Shaping a minibinder against a plant methionine sulfoxide reductase

A lone tryptophan, at the end of a glycine-rich stretch of loop, distinguished this site on peptide-methionine (R)-S-oxide reductase from green plants. Other loops contributed several lysines and arginines.

Target sequence: MAKLNTHTPESEWQKVLSKEEYYVLRQKGTERPGTGKFNKHSEPGTYNCKGCGTALYTSEMKFDSGCGWPAFWDEIPGAIDRHPCPGKKHVEITCKNCGGHLGHVFSKRQLHGAPQPKERHCVNSVSLDFVPKE

Starting binder, 70 residues: ENFDEEMSEEEMEEMKEIMRAEMMRIAKEAKGFKEFHERAEEWGIKNAPNLELMEYYFEILDMIKELMLQ

Predicted complex (target, then binder):
């Protein structure tokens, strides 16, 4: 597979991505909630960028968010860029290596006295590929 | 059909009131947080048409979680 990154022309992305993948990863679309193949997925491994293959999340970071998309409470260090949305509480997240749109971070309320996740990454399943642990 | 539905300010406030009322109804009926969470998710999937309403949905969800698990 050729190196795919921020320098890859959009015409090359259109050749290697399906229409739905292109809409989500490159045009910042959001898959319909409840439709993604990783919503309730529970297997050991890593969730990688569907566009470029960079590891983004581990299965240990995945939790049931109640939102209809795969959700993670943390990310693999250095894998994610954040882009605040002016006037909104949610923040766009993208793959740092290729700029592919992943979804958004919503803040999770911390329960009193409990070690709870402070973030909720809601990620389009279309943006992810899963690599199982052997 | 499209998750990114544009809404007027008035439509947004009406949906927030509906969402709050429905989530409270589910919370009163559910026999614990697990049942509440499952039913709330089904409702949210059908009825939250954009990211701003998902923000509000999560605020309500987390508030009810705190109340039910205390």
């Amino acid at each position: 597979m050729a190196k795919l990154n921020t320098h890859t022309p959009e015409s090359e992305w259109q050749k290697v991505l399906s229409k739905e993948e292109y809409y989500v990863l490159r045009q910042k679309g959001t898959e319909r909630p409840g439709t993604g193949k990783f919503n309730k997925h529970s297997e050991p491994g890593t969730y990688n960028c569907k566009g470029c293959g960079t590891a983004l999340y581990t299965s240990e970071m995945k939790f049931d968010s109640g939102c209809g998309w795969p959700a993670f409470w943390d990310e693999i260090p250095g894998a994610i860029d954040r882009h605040p949305c002016p006037g909104k509480k949610h923040v766009e997240i993208t793959c740092k290596n290729c700029g592919g749109h992943l979804g958004h971070v919503f803040s999770k309320r911390q329960l009193h006295g409990a070690p709870q996740p402070k973030e909720r990454h809601c990620v389009n399943s279309v943006s992810l590929d899963f690599v199982p642990k052997e | 059909e499209n998750f990114d539905e544009e809404m007027s300010e008035e439509e947004m406030e009406e949906m927030k009131e509906i969402m709050r009322a429905e989530m409270m109804r589910i919370a009163k009926e559910a026999k614990g947080f697990k049942e509440f969470h499952e039913r709330a998710e089904e409702w949210g999937i059908k009825n939250a048409p954009n990211l701003e309403l998902m923000e509000y949905y999560f605020e309500i969800l987390d508030m009810i979680k705190e109340l039910m698990l205390q």

All structures and binding effects described here came from computational prediction, not from experiments. Each design was made from the best design so far and compared with it, and all edits were in the binder.

1. The edits were p.Ile45Val, p.Glu55Lys and p.Tyr57Trp. Ile45 had touched target Pro33, Gly34 and Gly68, Glu55 had hydrogen-bonded to target Lys89 and His90, and Tyr57 to the target's Gly66 backbone. Predicted binding was greatly reduced. No reliable pose emerged, though a lysine beside target Lys89 may have been repelled.

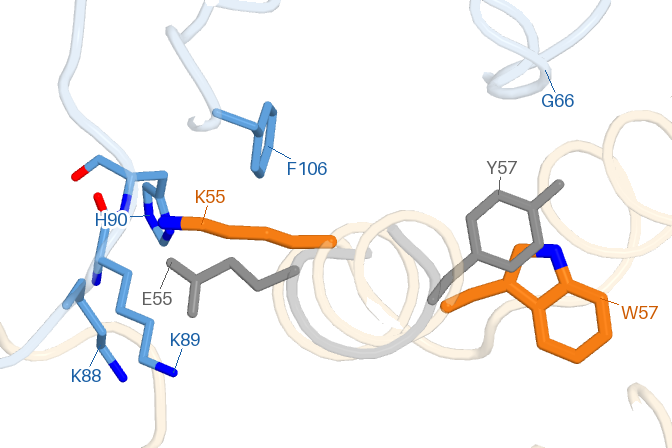
Edits p.Glu55Lys and p.Tyr57Trp on the earlier pose, with old side chains gray, new ones orange and target residues, including Gly66 and His90, blue. The close-ups each come from a single predicted structure, whose polar contacts are dashed; only those that persist from model to model count as bonds in the text.

2. Next came p.Ile45His, in helix 2 against target Pro33, and p.Glu59Asp, at a helix 3 salt bridge to target Lys89. The pair was predicted to impair binding severely. The binder could not be placed confidently; perhaps polar histidine suited the proline and glycine surface poorly.

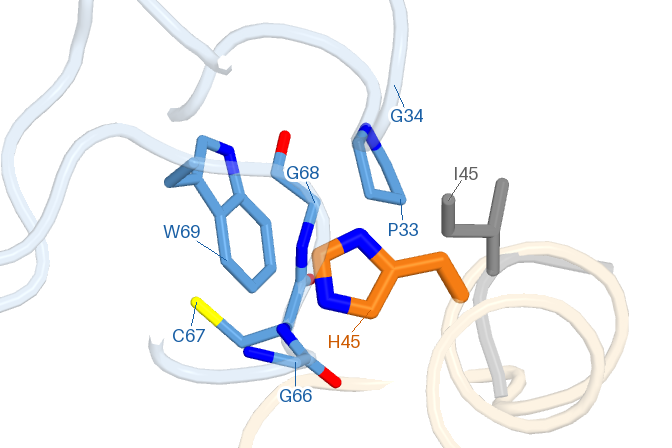
Edit p.Ile45His on the earlier pose, near target Pro33, Gly34 and Gly68.

3. This design combined p.Phe58Leu, p.Glu59Asp and p.Lys65Glu in helix 3. Phe58 had contacted target Cys67, Phe106, Arg120 and Cys122, Glu59 had paired with target Lys89, and Lys65 had lacked a steady partner. Predicted binding was greatly improved, and all three edits were carried forward. Leu58 kept those contacts except Cys122, Asp59 grazed target Arg109, and Glu65 stayed free. Smaller leucine may have let the binder settle, since its His37 gained a hydrogen bond to target Asp64 and its Met54 reached target Pro33, but no edit was isolated.

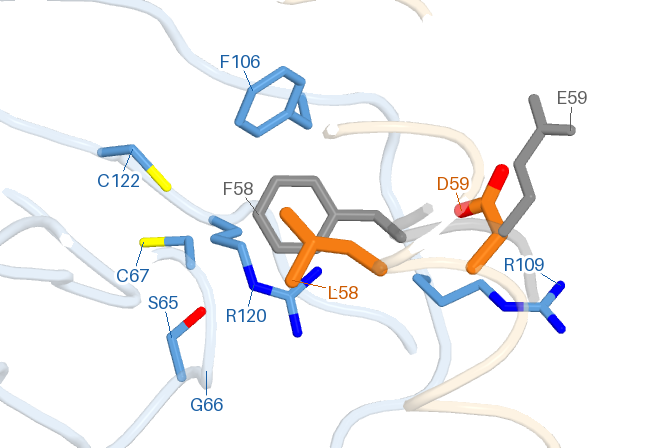
Edits p.Phe58Leu and p.Glu59Asp near target Cys67, Phe106 and Arg109.

4. Edits p.His37Arg and p.Met54Tyr replaced the partner of target Asp64 and a methionine lying against target Pro33, Cys67 and Trp69. They were expected to reduce affinity sharply. No dependable pose resulted; a rigid ring possibly fitted less well than flexible methionine.

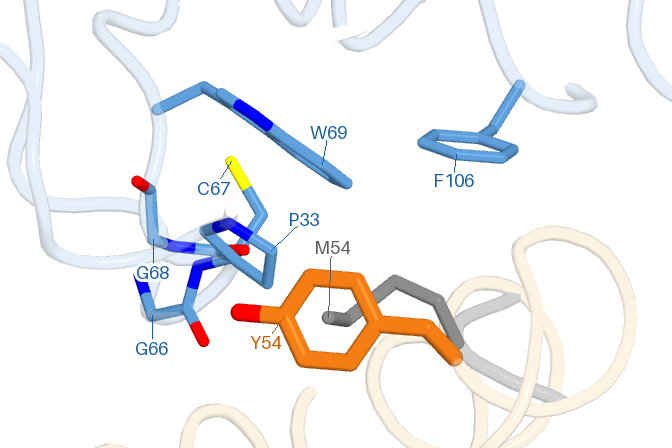
Edit p.Met54Tyr on the earlier pose, near target Pro33 and Trp69.

5. The edits were p.Phe3Trp, p.Tyr57Gln and p.Leu58Trp. Phe3, in a loop, had touched target Thr30, Pro33 and Trp69, Tyr57 had bonded to target Gly66, and Leu58 had met target Phe106. Predicted binding was reduced. Both tryptophans added contacts, but Gln57 made no steady one, and binder Glu41 lost its salt bridge to target Lys40. The polar losses may have outweighed the extra packing.

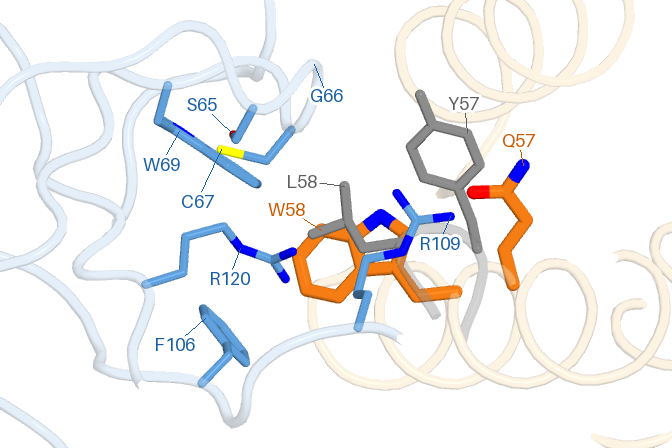
Edits p.Leu58Trp and p.Tyr57Gln near target Gly66, Trp69 and Phe106.

6. Here p.Leu51Met altered a helix 3 contact with target His90 and His104, and p.Leu58Phe one with target Cys67, Phe106 and Arg120. Predicted binding was much reduced. Met51 added target Phe106 and Phe58 regained target Cys122, but the gains made by binder His37 and Met54 in design 3 disappeared, suggesting that extra bulk disturbed the fit.

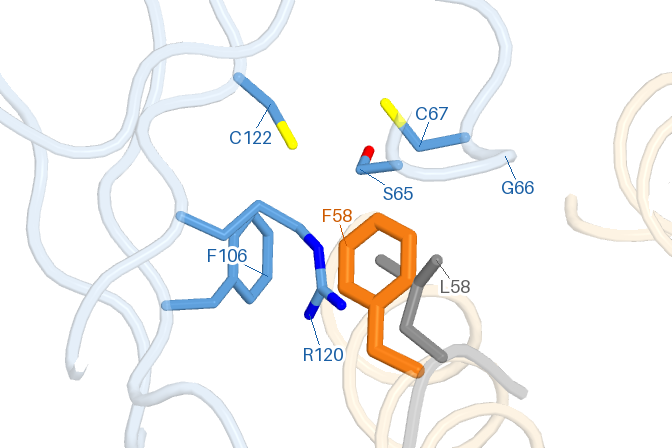
Edit p.Leu58Phe near target Phe106 and Cys122.

7. This design carried p.His37Asn, p.Ile45Trp and p.Leu69Thr. The old residues had, respectively, bonded to target Asp64, rested on target Pro33 and brushed target His112. The set was predicted to impair binding greatly. Asn37 lost contact, Thr69 grazed target Leu111, and Trp45 hydrogen-bonded to the target's Gly66 backbone while binder Tyr57 ceased to. Tryptophan may have displaced that tyrosine.

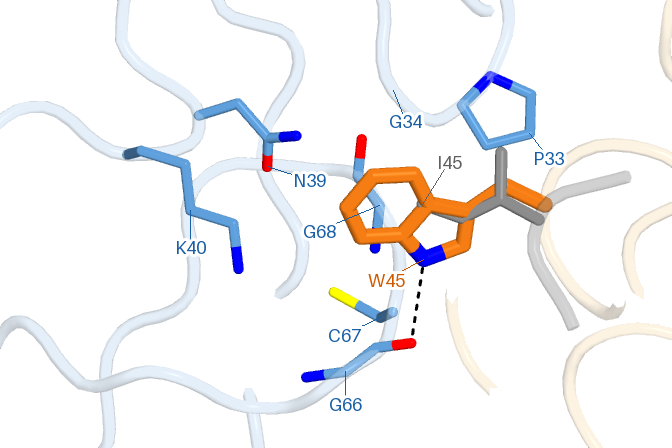
Edit p.Ile45Trp near target Pro33, Lys40 and Gly66.

8. Edits p.Asp62Glu and p.Leu69Phe changed a helix 3 aspartate that had touched target Arg109 and paired with target Arg120, and a leucine skimming target His112. They were expected to reduce affinity substantially. Glu62 bridged target Lys108 and Arg120 but left Arg109, as did binder Met63, and Phe69 had no steady partner. The longer acid perhaps fitted this basic loop less well.

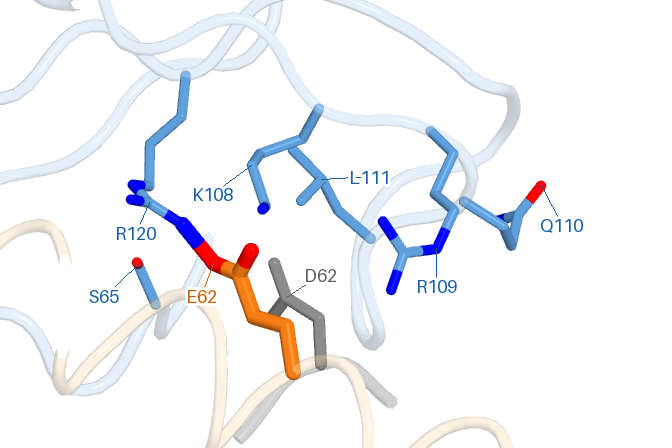
Edit p.Asp62Glu near target Lys108, Arg109 and Arg120.

9. Here p.His37Met joined p.Leu51Met and p.Leu58Phe, at positions that had contacted target Asp64, His104 and Phe106, respectively. Predicted binding was reduced. Met37 lay against target Gly66, Met51 reached target Trp69, and Phe58 touched target Cys122. The loss was milder than in design 6, which differed only at 37, suggesting that a nonpolar residue helped there.

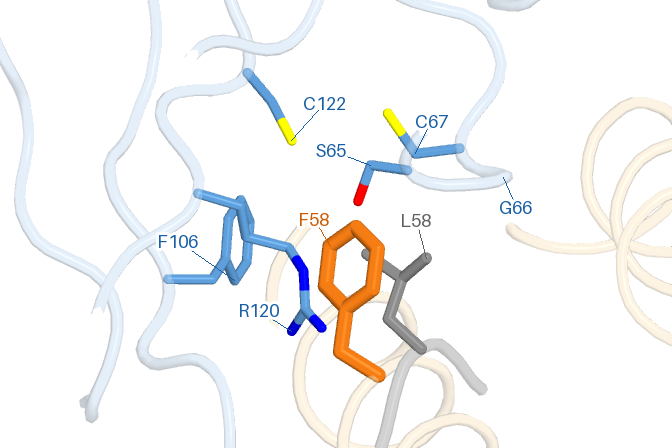
Edit p.Leu58Phe beside target Cys67, Phe106 and Cys122.

10. This design paired p.Leu58Phe, against target Phe106, with p.Leu69Glu, at the fringe near target His112. It was predicted to impair binding markedly. Glu69 found no stable contact, and Phe58 reached target Cys122 while binder Met54 again lost target Pro33. That recurring pattern cast suspicion on phenylalanine.

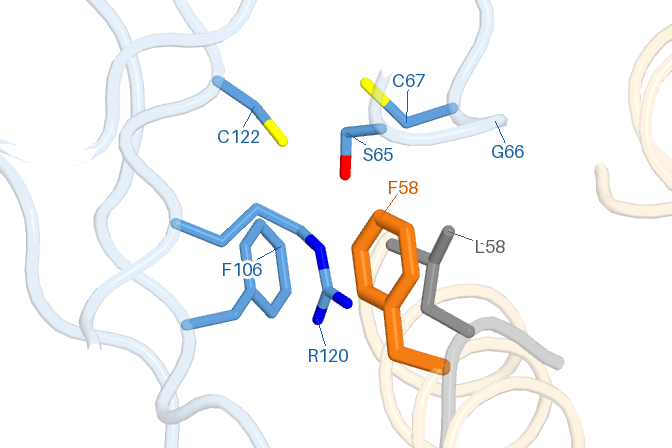
Edit p.Leu58Phe beside target Phe106, Arg120 and Cys122.

11. Edits p.Met54Trp and p.Asp62Ala replaced the methionine beside target Trp69 and the acid paired with target Arg120. Predicted binding was greatly reduced. The binder shifted, Trp54 hydrogen-bonded to the target's Cys67 backbone, and Ala62 lost contact. Crowding, the missing salt bridge or both could have been responsible.

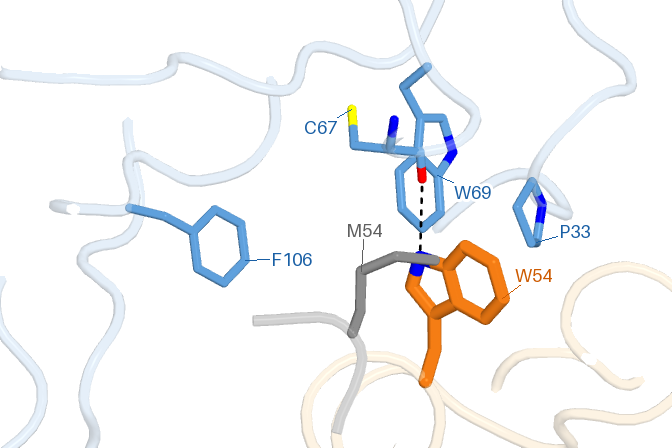
Edit p.Met54Trp near target Cys67 and Trp69.

12. The edits were p.Glu1Asp and p.Glu52Arg. Glu1 had grazed target Arg32, and Glu52, in helix 3, had paired with target Lys88. Predicted binding was essentially unchanged, and neither edit was kept. Asp1 still grazed Arg32, while Arg52 only brushed target His90. New salt bridges from binder Asp59, Asp62 and Glu66 may have offset the lost one.

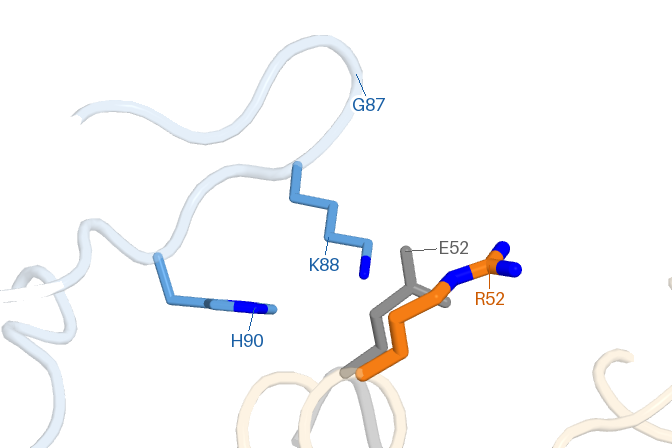
Edit p.Glu52Arg near target Lys88 and His90.

13. Edits p.His37Phe and p.Glu52Asp changed the partners of target Asp64 and Lys88. They were expected to enhance affinity, and this became the best design so far. Phe37 rested on target Ser65 and Gly66, and Asp52 kept its salt bridge. Binder Asp59 now paired with target Lys89, and binder Asp62 and Glu65 with target Lys108. Nonpolar packing at 37 plausibly contributed, as in design 9.

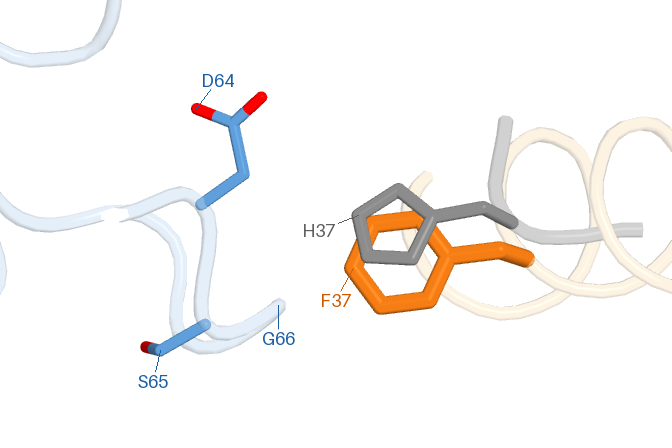
Edit p.His37Phe near target Asp64, Ser65 and Gly66.

14. Next were p.Ile45Asn, against target Pro33 and Gly68, and p.Glu55Ser, where glutamate had hydrogen-bonded to the backbone and side chain of target His90. Predicted binding was severely reduced. The pose was uncertain, but serine was probably too short for those bonds, and asparagine may have been too polar.

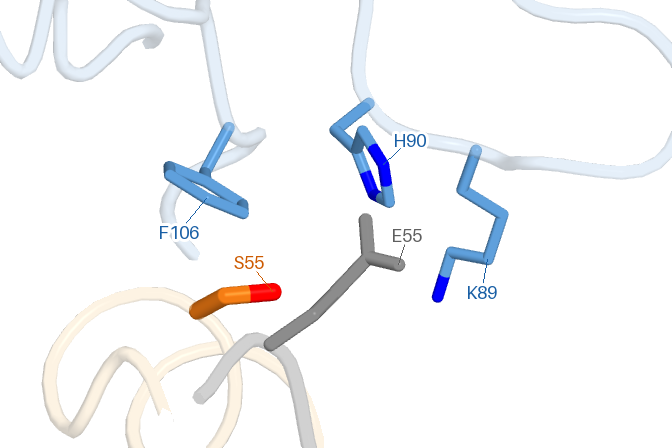
Edit p.Glu55Ser on the earlier pose, near target Lys89, His90 and Phe106.

15. Edits p.Asp52Glu, p.Asp59Glu and p.Glu65Arg changed the acids paired with target Lys88, Lys89 and Lys108. Predicted binding was about the same, and the edits were not retained. Both glutamates kept their bridges, while Arg65 sat near the like charge of target Arg120. Flexible lysines apparently accommodated either acid length.

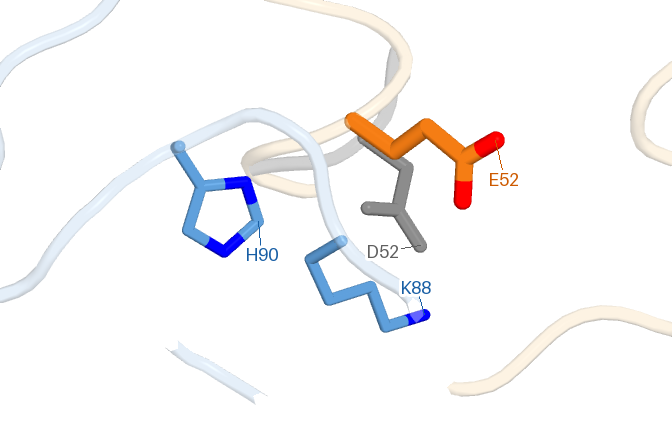
Edit p.Asp52Glu near target Lys88 and His90.

16. This design introduced p.Leu51Tyr, against target His104, and p.Asp52Arg, opposite target Lys88. It was expected to reduce affinity greatly. No trustworthy pose was found. Because design 12 had tolerated Arg52, bulky tyrosine was the likelier cause.

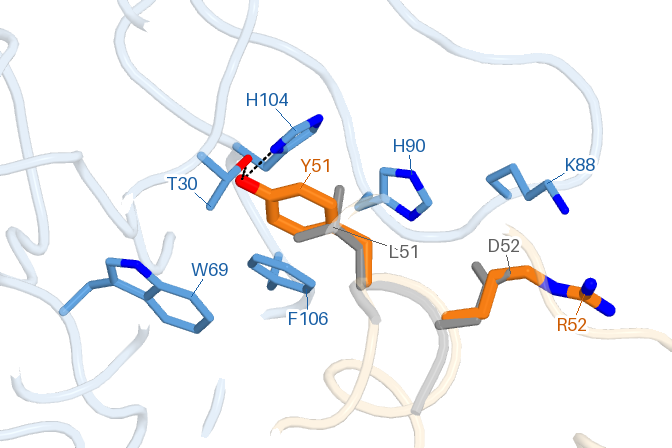
Edits p.Leu51Tyr and p.Asp52Arg near target Lys88, His90 and His104.

17. The edits were p.Glu55Phe, p.Leu58Ala and p.Asp59Ala, whose old residues had engaged target His90, Phe106 and Lys89, respectively. They were predicted to impair binding severely. The binder had no convincing placement, plausibly because hydrogen bonds, packing and a salt bridge were removed together.

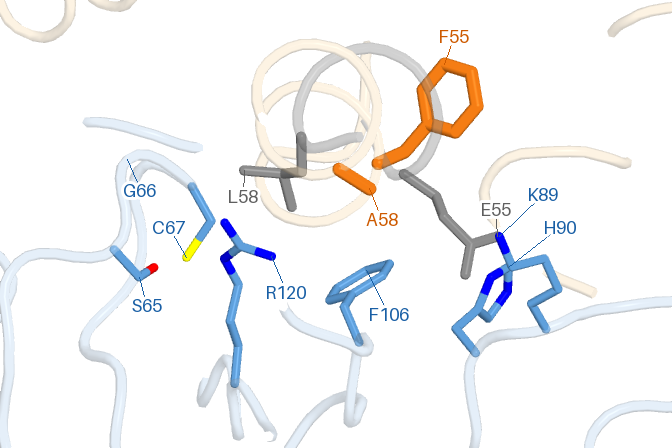
Edits p.Leu58Ala and p.Glu55Phe on the earlier pose, near target His90 and Phe106.

Design 13 was the best overall, with predicted binding greatly improved over the start. It carried p.His37Phe, p.Glu52Asp, p.Phe58Leu, p.Glu59Asp and p.Lys65Glu.

Final sequence: ENFDEEMSEEEMEEMKEIMRAEMMRIAKEAKGFKEFFERAEEWGIKNAPNLDLMEYYLDILDMIEELMLQ

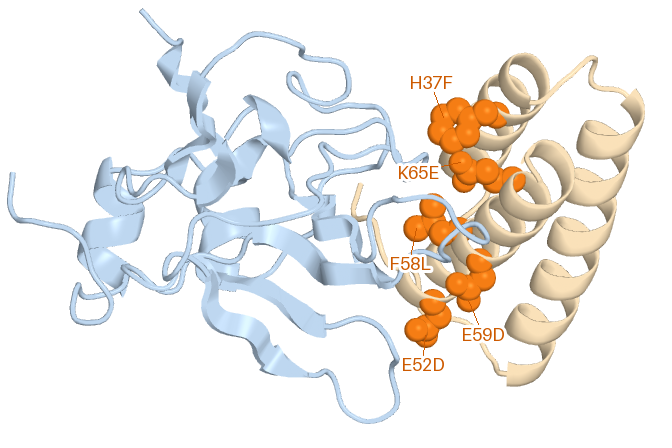
The final complex, with the target pale blue, the binder pale orange and side chains that differ from the start as orange spheres.

The predictions favored a binder with medium-sized nonpolar side chains at the centre: Ile45 on target Pro33 and Gly68, Leu51 on target His104, Met54 on target Trp69, and Leu58 on target Cys67 and Phe106. Aromatic rings were accommodated at binder positions 3 and 37. Binder Glu55 and Tyr57 supplied hydrogen bonds to target His90 and Gly66, while acids at binder positions 52, 59, 62, 65 and 66 faced the target's lysines and arginines. Of these, 52, 59 and 65 tolerated change.

Since edits came in groups, individual preferences remained inferences. Within that limit, the predictions favored keeping binder Ile45, Glu55, Tyr57 and Asp62, and avoiding aromatic bulk at 45, 51, 54 and 58, even where it added contacts.